# Nanobody interface changes against a Burkholderia O-acetyl transferase

The target is an O-antigen-related O-acetyl transferase from Burkholderia.

Target sequence: MLERLFFLFHRVGRVARARMWRIAGQPAFARRGRASKIFGWRAIRVGKRATIGDACWIQAVERYGGQSFRPSISIGDDVHLSDAVHISAVSSIEIGNGCLLGSRIYIGDHAHGDSADGAHRAMSPARRPLARVEPIRIGDDCWICDGAVILAGTRLAPGCIVAANAVVRLTADAACVIAGNPATIVKRL

Starting nanobody, numbered sequentially: QVQLQESGGGLVQPGGSLRLSCAASGFDDDYYMLSWVRQAPGEGREWVSSILPFDGAIYYADSVKGRFTIARDNVKNTLYLLMDSLKSDDTAVYYCARGRGFTFRRASWGQGTQVTVSS

Backbone model:
Amino acid sequence: MLERLFFLFHRVGRVARARMWRIAGQPAFARRGRASKIFGWRAIRVGKRATIGDACWIQAVERYGGQSFRPSISIGDDVHLSDAVHISAVSSIEIGNGCLLGSRIYIGDHAHGDSADGAHRAMSPARRPLARVEPIRIGDDCWICDGAVILAGTRLAPGCIVAANAVVRLTADAACVIAGNPATIVKRL
Amino acid sequence: QVQLQESGGGLVQPGGSLRLSCAASGFDDDYYMLSWVRQAPGEGREWVSSILPFDGAIYYADSVKGRFTIARDNVKNTLYLLMDSLKSDDTAVYYCARGRGFTFRRASWGQGTQVTVSS
């Protein structure tokens, strides 16, 4: 009873928040949760009926320290992001139509520094340049489960399932189940 | 081939309840999204609810959250939709679907069961 009223209150607030952000010229999510942040919105495209939950952080990074980038983020139609999803692009991240993303997911097309580079290792982590930049492509109807990490260069064919807490840096050229850290293809579909 | 058969539809008054069932036949695995999708007369298809048997995750459309419950009986390989607090806007043909995601491209579909909520 009290929980149902609390739930209804949060749902109404999400629709209103999305409408307010749309009026301010932010990307047109159909629903947007509390405390979600979008930066670099001119480089972010969002499809019809896409939704985003609470505490998400979506950013297209144009500058970092002395570096300049031309990022893009493309989110397709009918994509649903749950809570605390973090998408950070300096190059290109594409999420196809009909994807479901669970909570606490990270998707990033770069790293903070390159540990194979001695000059980077000599710097404190926070001062290292962004490196290992490779586009990310997630095909239509992929299911990215809670806690998954999608790293630079990942390419997933339509219909892939990324299991909970998987740490993914691979190319899957057909629908499959991807699991583990480091993630591997554990079943072809 | 996967075959899906819905049942449990009918005529109810506003505020009433129904339970829909979807019996699956053929070999089915845990790596597909099982969904309820409805279509009102003259409208496009509207996603209602889904479960992923792989990890048991459950999702609802905002229009039905708090009123509908999806469940799966793994032994009987049957998908259920318990519908409470029915409204006239819930009138539609309800389909069971087995697919990958929310485009429902290449999904397997049942024949549908009619739910009518009369005012």

All structures and binding outcomes here are computational predictions, and none has been measured.

## The CDR2 and CDR3 loops

F102→H + F104→H is computed to be strongly unfavorable relative to the starting nanobody, which remains the template, the best design so far. In CDR3, binder F102 rests against target H80, G98, C99 and L100, with backbone hydrogen bonds to G98 and D141, while binder F104 only grazes D141. The mutant cannot be placed reliably on the target. Polar histidine may suit the site of F102 poorly, but neither change is tested alone.

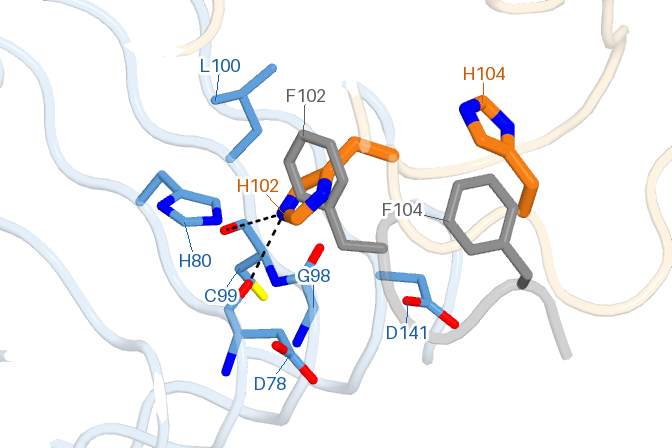
F102→H + F104→H near target H80, G98, L100 and D141, with old side chains gray, new ones orange and target residues blue. These views use one predicted model apiece and draw its polar contacts as dashes; the discussion ignores those that don't recur across predictions.

Y59→V, in CDR2, is also computed to be strongly unfavorable. The tyrosine lies against target L100 and W143, and no dependable complex emerges with valine. A short, branched side chain probably cannot cover the same nonpolar surface.

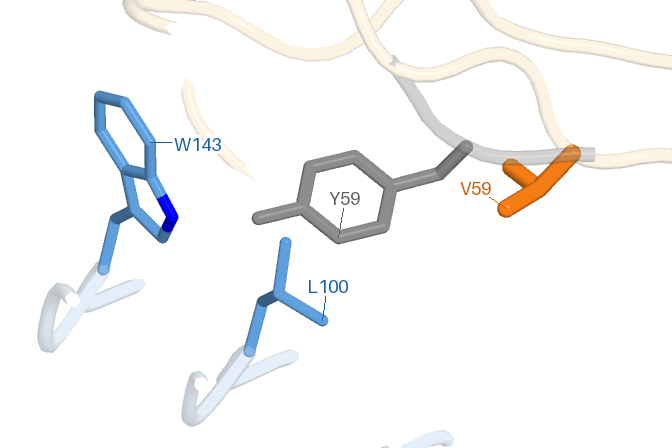
Y59→V beside target L100 and W143.

For F54→Y + R100→Y, the computed effect is very unfavorable. Binder F54 contacts target A163 and V177, whereas Y54 meets W143 instead. Binder position 100 keeps target L189 but loses G159, and a new salt bridge from binder D29 to target K187 does not compensate. The hydroxyl added at 54 may suit the nonpolar patch poorly, although either change could be responsible.

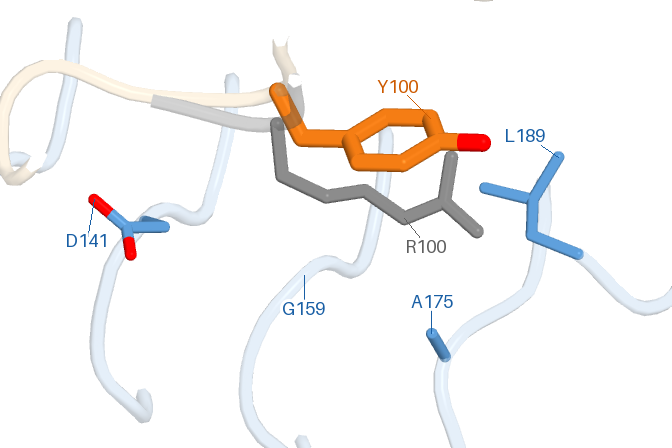
R100→Y near target G159 and L189.

L52→M is computed to be favorable, and this mutant becomes the template. Both side chains contact target W143 from CDR2, while binder M33 loses its contact with that ring. Flexible methionine may fit the indole better in this setting, but the contacts do not explain the gain.

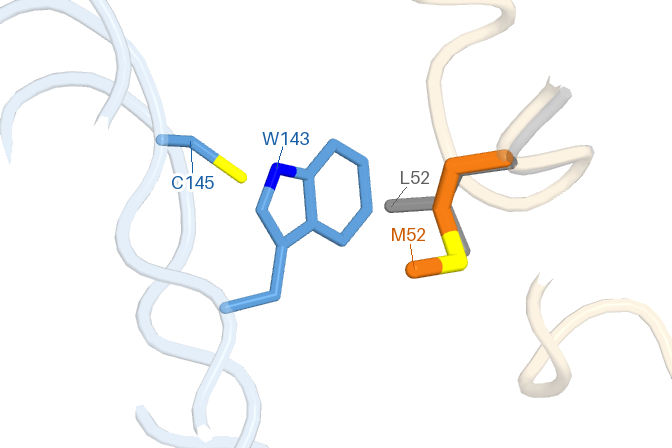
L52→M beside target W143 and C145.

The CDR3 mutant G101→N + T103→Q is computed to be strongly unfavorable. Binder G101 skims target G98 and D141, and binder T103 touches N97 and hydrogen-bonds to D141 through both backbone and side chain. The mutant has no reliable modelled position. Larger side chains may crowd this turn, or the loop may need glycine's flexibility.

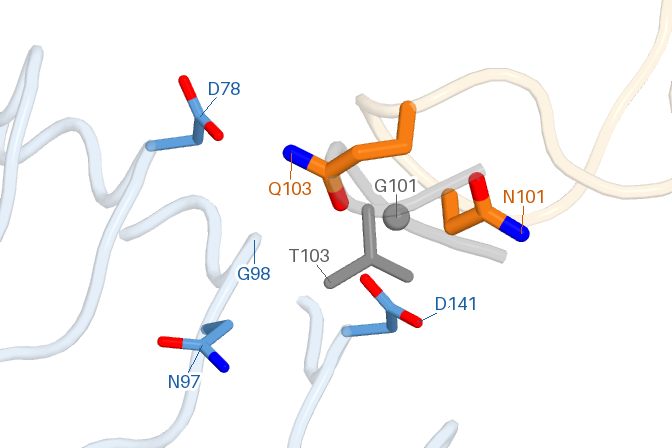
G101→N + T103→Q near target N97, G98 and D141.

## The CDR2 aromatics and binder R100

On the M52 template, Y59→H is computed to be highly unfavorable. Histidine retains the contact with target L100, and binder P53 gains one with W143. However, binder Y31 loses target I161, and binder F54 leaves A163 and V177, suggesting that the cost comes from a shift across the interface.

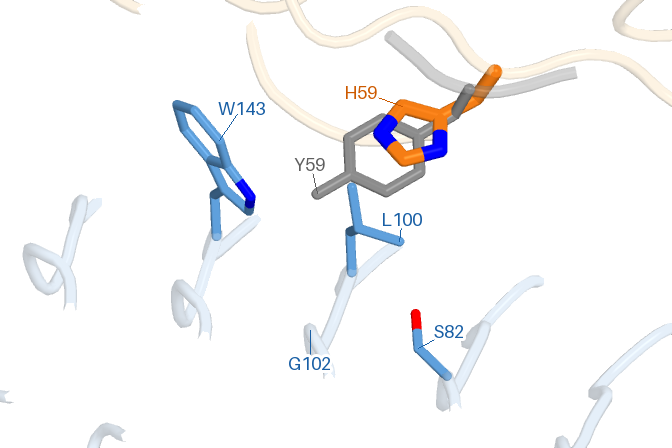
Y59→H among target S82, L100, G102 and W143.

Y59→M + R100→F likewise has a strongly unfavorable computed effect. Binder M59 still reaches target L100, while binder position 100 trades target L189 for I161. Binder Y31 loses I161 and binder F54 loses A163. The new phenylalanine may displace Y31, although Y59→H alone removes the same contacts.

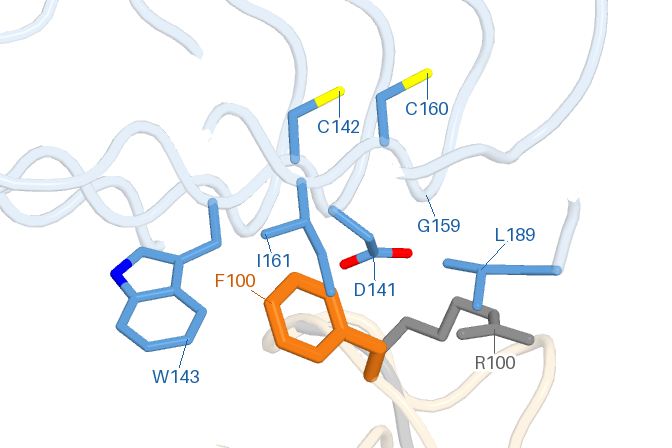
R100→F near target G159, I161 and L189.

Together, F54→Y + R100→E are computed to be strongly unfavorable. In the template, binder F54 touches target W143, I161, A163 and V177, and binder R100 touches L189. The mutant yields no trustworthy complex, so the effects of the added hydroxyl and the reversed charge remain unresolved.

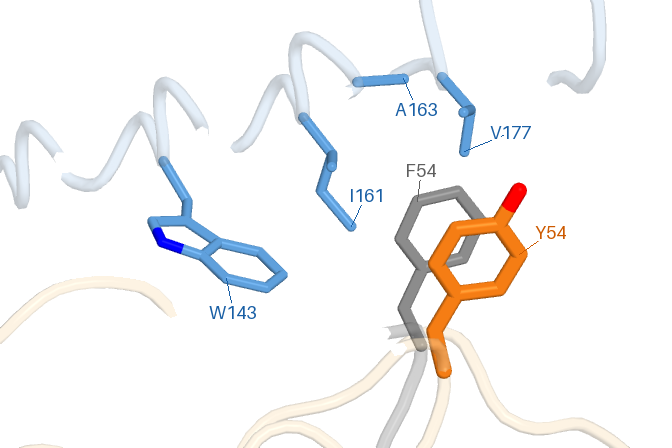
F54→Y laid onto the template's pose, near target W143, I161, A163 and V177.

Y59→L is computed to be unfavorable. Leucine only brushes target L100, which tyrosine contacts more fully. Binder P53 again meets target W143, while binder Y31 and F54 lose I161 and A163, respectively. Hydrophobicity alone thus seems insufficient at position 59.

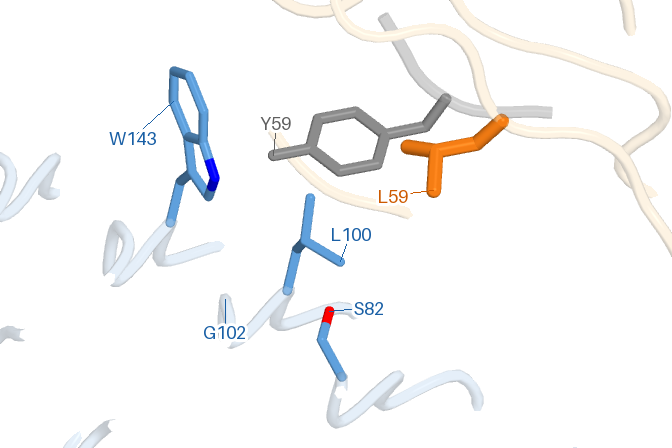
Y59→L near target S82, L100 and W143.

## Around target W143 and L100

The computed outcome of M52→L + D55→V is unfavorable. Binder L52 stays against target W143, but V55 gives up the aspartate's contact with that ring and only grazes C145. Binder F54 also loses target A163. Because the mutant reverses an earlier favorable change, valine cannot be assigned the whole cost.

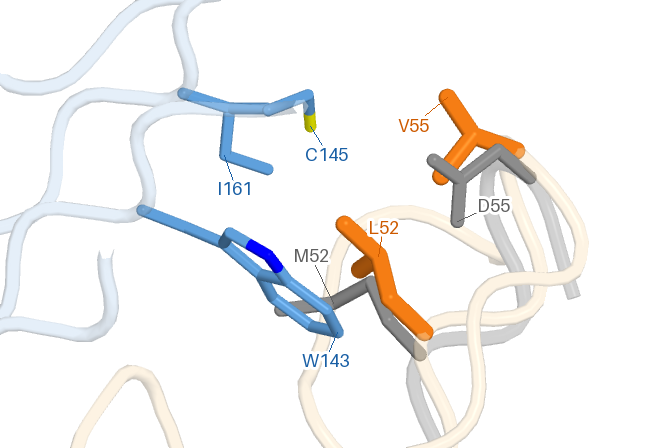
M52→L + D55→V near target W143, C145 and I161.

A57→S + F102→L is computed to be favorable, and both changes enter the template. Binder S57 contacts target W143, as alanine does. Binder L102 keeps the packing with target G98 and L100 and both backbone hydrogen bonds, but releases H80, which binder framework residue W47 now touches. Binder Y59 gains a hydrogen bond to W143, although binder F54 loses A163 and V177. The smaller leucine may let the nanobody settle differently, but serine could contribute too.

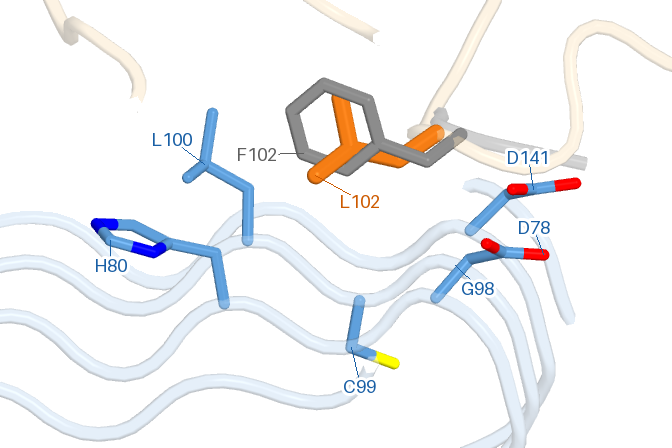
F102→L near target H80, G98, L100 and D141.

M52→L + Y59→H is computed to be favorable and replaces the template. Binder H59 keeps target L100 and W143, loses G102, and hydrogen-bonds to S82 instead of W143. Binder L52 reaches target I161 as well as W143. Binder M33 and S50 also close around W143, and binder F54 regains A163. Histidine fares poorly on the earlier template, so its value apparently depends on the residues at binder positions 52, 57 or 102.

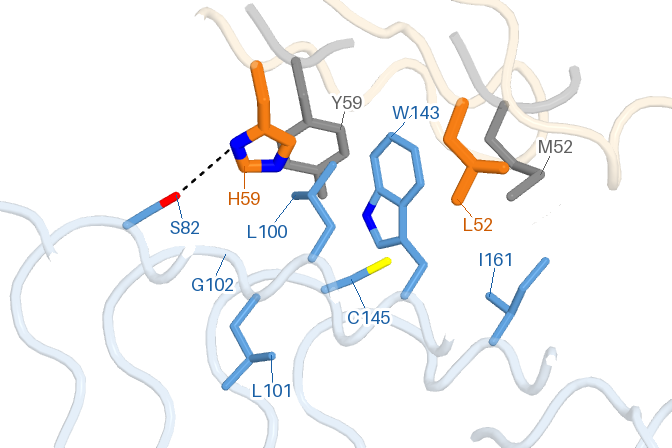
M52→L + Y59→H near target S82, L100, W143 and I161.

## Polar contacts at target S82 and D141

For H59→T, the computed result is unfavorable. Threonine retains target L100 but loses W143 and the hydrogen bond to S82, probably because it is too short to span them. Binder Y31 and F54 both lose target I161, and a new salt bridge between binder K65 and target D83 does not make up the difference.

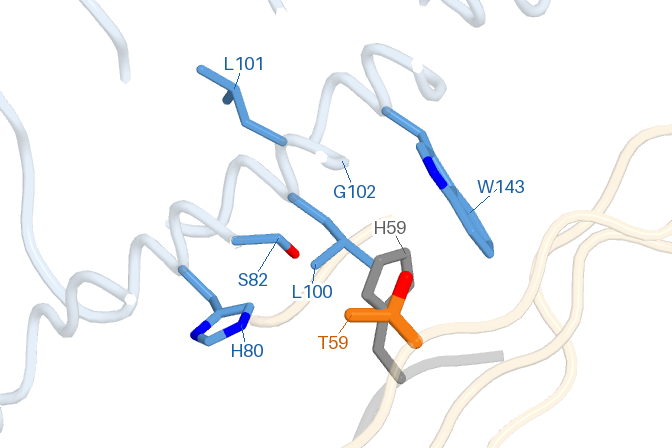
H59→T among target H80, S82, L100 and W143.

H59→Y + T103→S is computed to be unfavorable. Binder Y59 contacts target L100 and G102 without histidine's links to S82 and W143. Binder S103 preserves the hydrogen bonds to target D141 but, lacking threonine's methyl group, loses packing with N97 and D141. Elsewhere, binder S50 leaves W143, and binder D62 loses packing with target R14 while gaining a salt bridge to target R31. Either change could account for the decline.

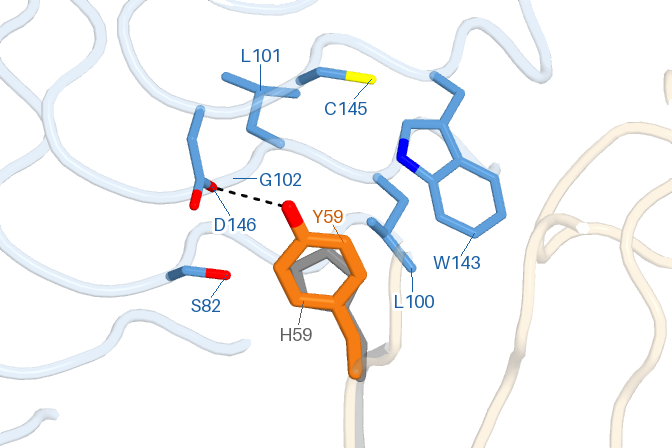
H59→Y near target S82, L100, G102 and W143.

The single change T103→I has an unfavorable computed effect. Isoleucine touches target N97, D140 and D141 and keeps the backbone hydrogen bond, but cannot form the side-chain bond to D141. Binder M33 gains target L100 and binder R106 forms a salt bridge with D140, while binder D62 loses target R31. The threonine hydroxyl appears to be worth more than the added contacts.

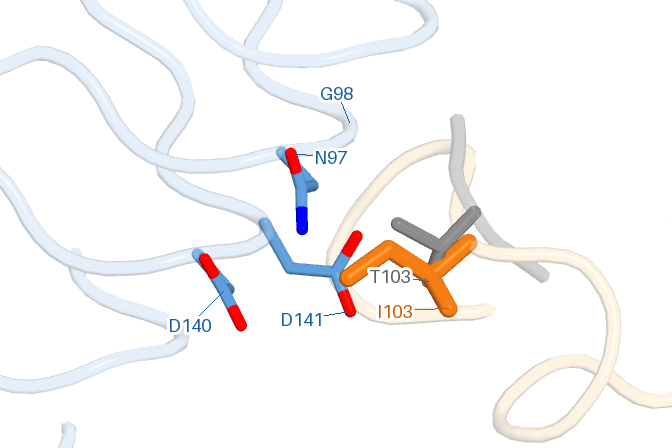
T103→I beside target N97, D140 and D141.

## The whole interface

The best design overall is the template produced by M52→L + Y59→H. With leucine restored at 52, it differs from the start by A57→S + Y59→H + F102→L. It is computed to be far more favorable than the start, and its interface is predicted with confidence.

Final sequence: QVQLQESGGGLVQPGGSLRLSCAASGFDDDYYMLSWVRQAPGEGREWVSSILPFDGSIHYADSVKGRFTIARDNVKNTLYLLMDSLKSDDTAVYYCARGRGLTFRRASWGQGTQVTVSS

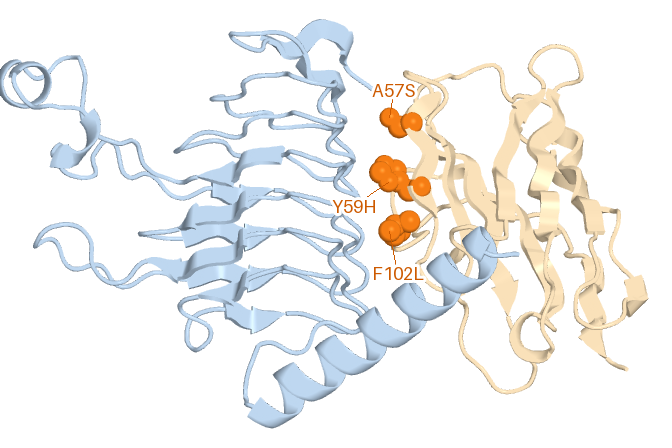
The final complex, with the target pale blue, the binder pale orange and side chains that differ from the start as orange spheres.

The predictions favor a binder that surrounds target W143, here with M33, S50, L52, S57 and H59, and covers the nonpolar surface around target I161 and V177 with the aromatic rings of Y31 and F54. Binder position 59 appears to need a ring with a polar group: histidine reaching target S82 when accompanied by L52, S57 and L102, or tyrosine in the earlier templates. Position 52 accepts leucine or methionine, depending on its surroundings. In CDR3, the predictions favor a hydrophobic residue at 102 with its backbone bonded to target G98 and D141, followed by threonine, which offers D141 both packing and a hydroxyl.

They disfavor valine, leucine or threonine at binder position 59 and isoleucine at 103. Tyrosine at 54, valine at 55, replacements of R100, histidines at 102 and 104, and larger amide side chains at 101 and 103 also look best avoided, though that evidence comes only from paired changes.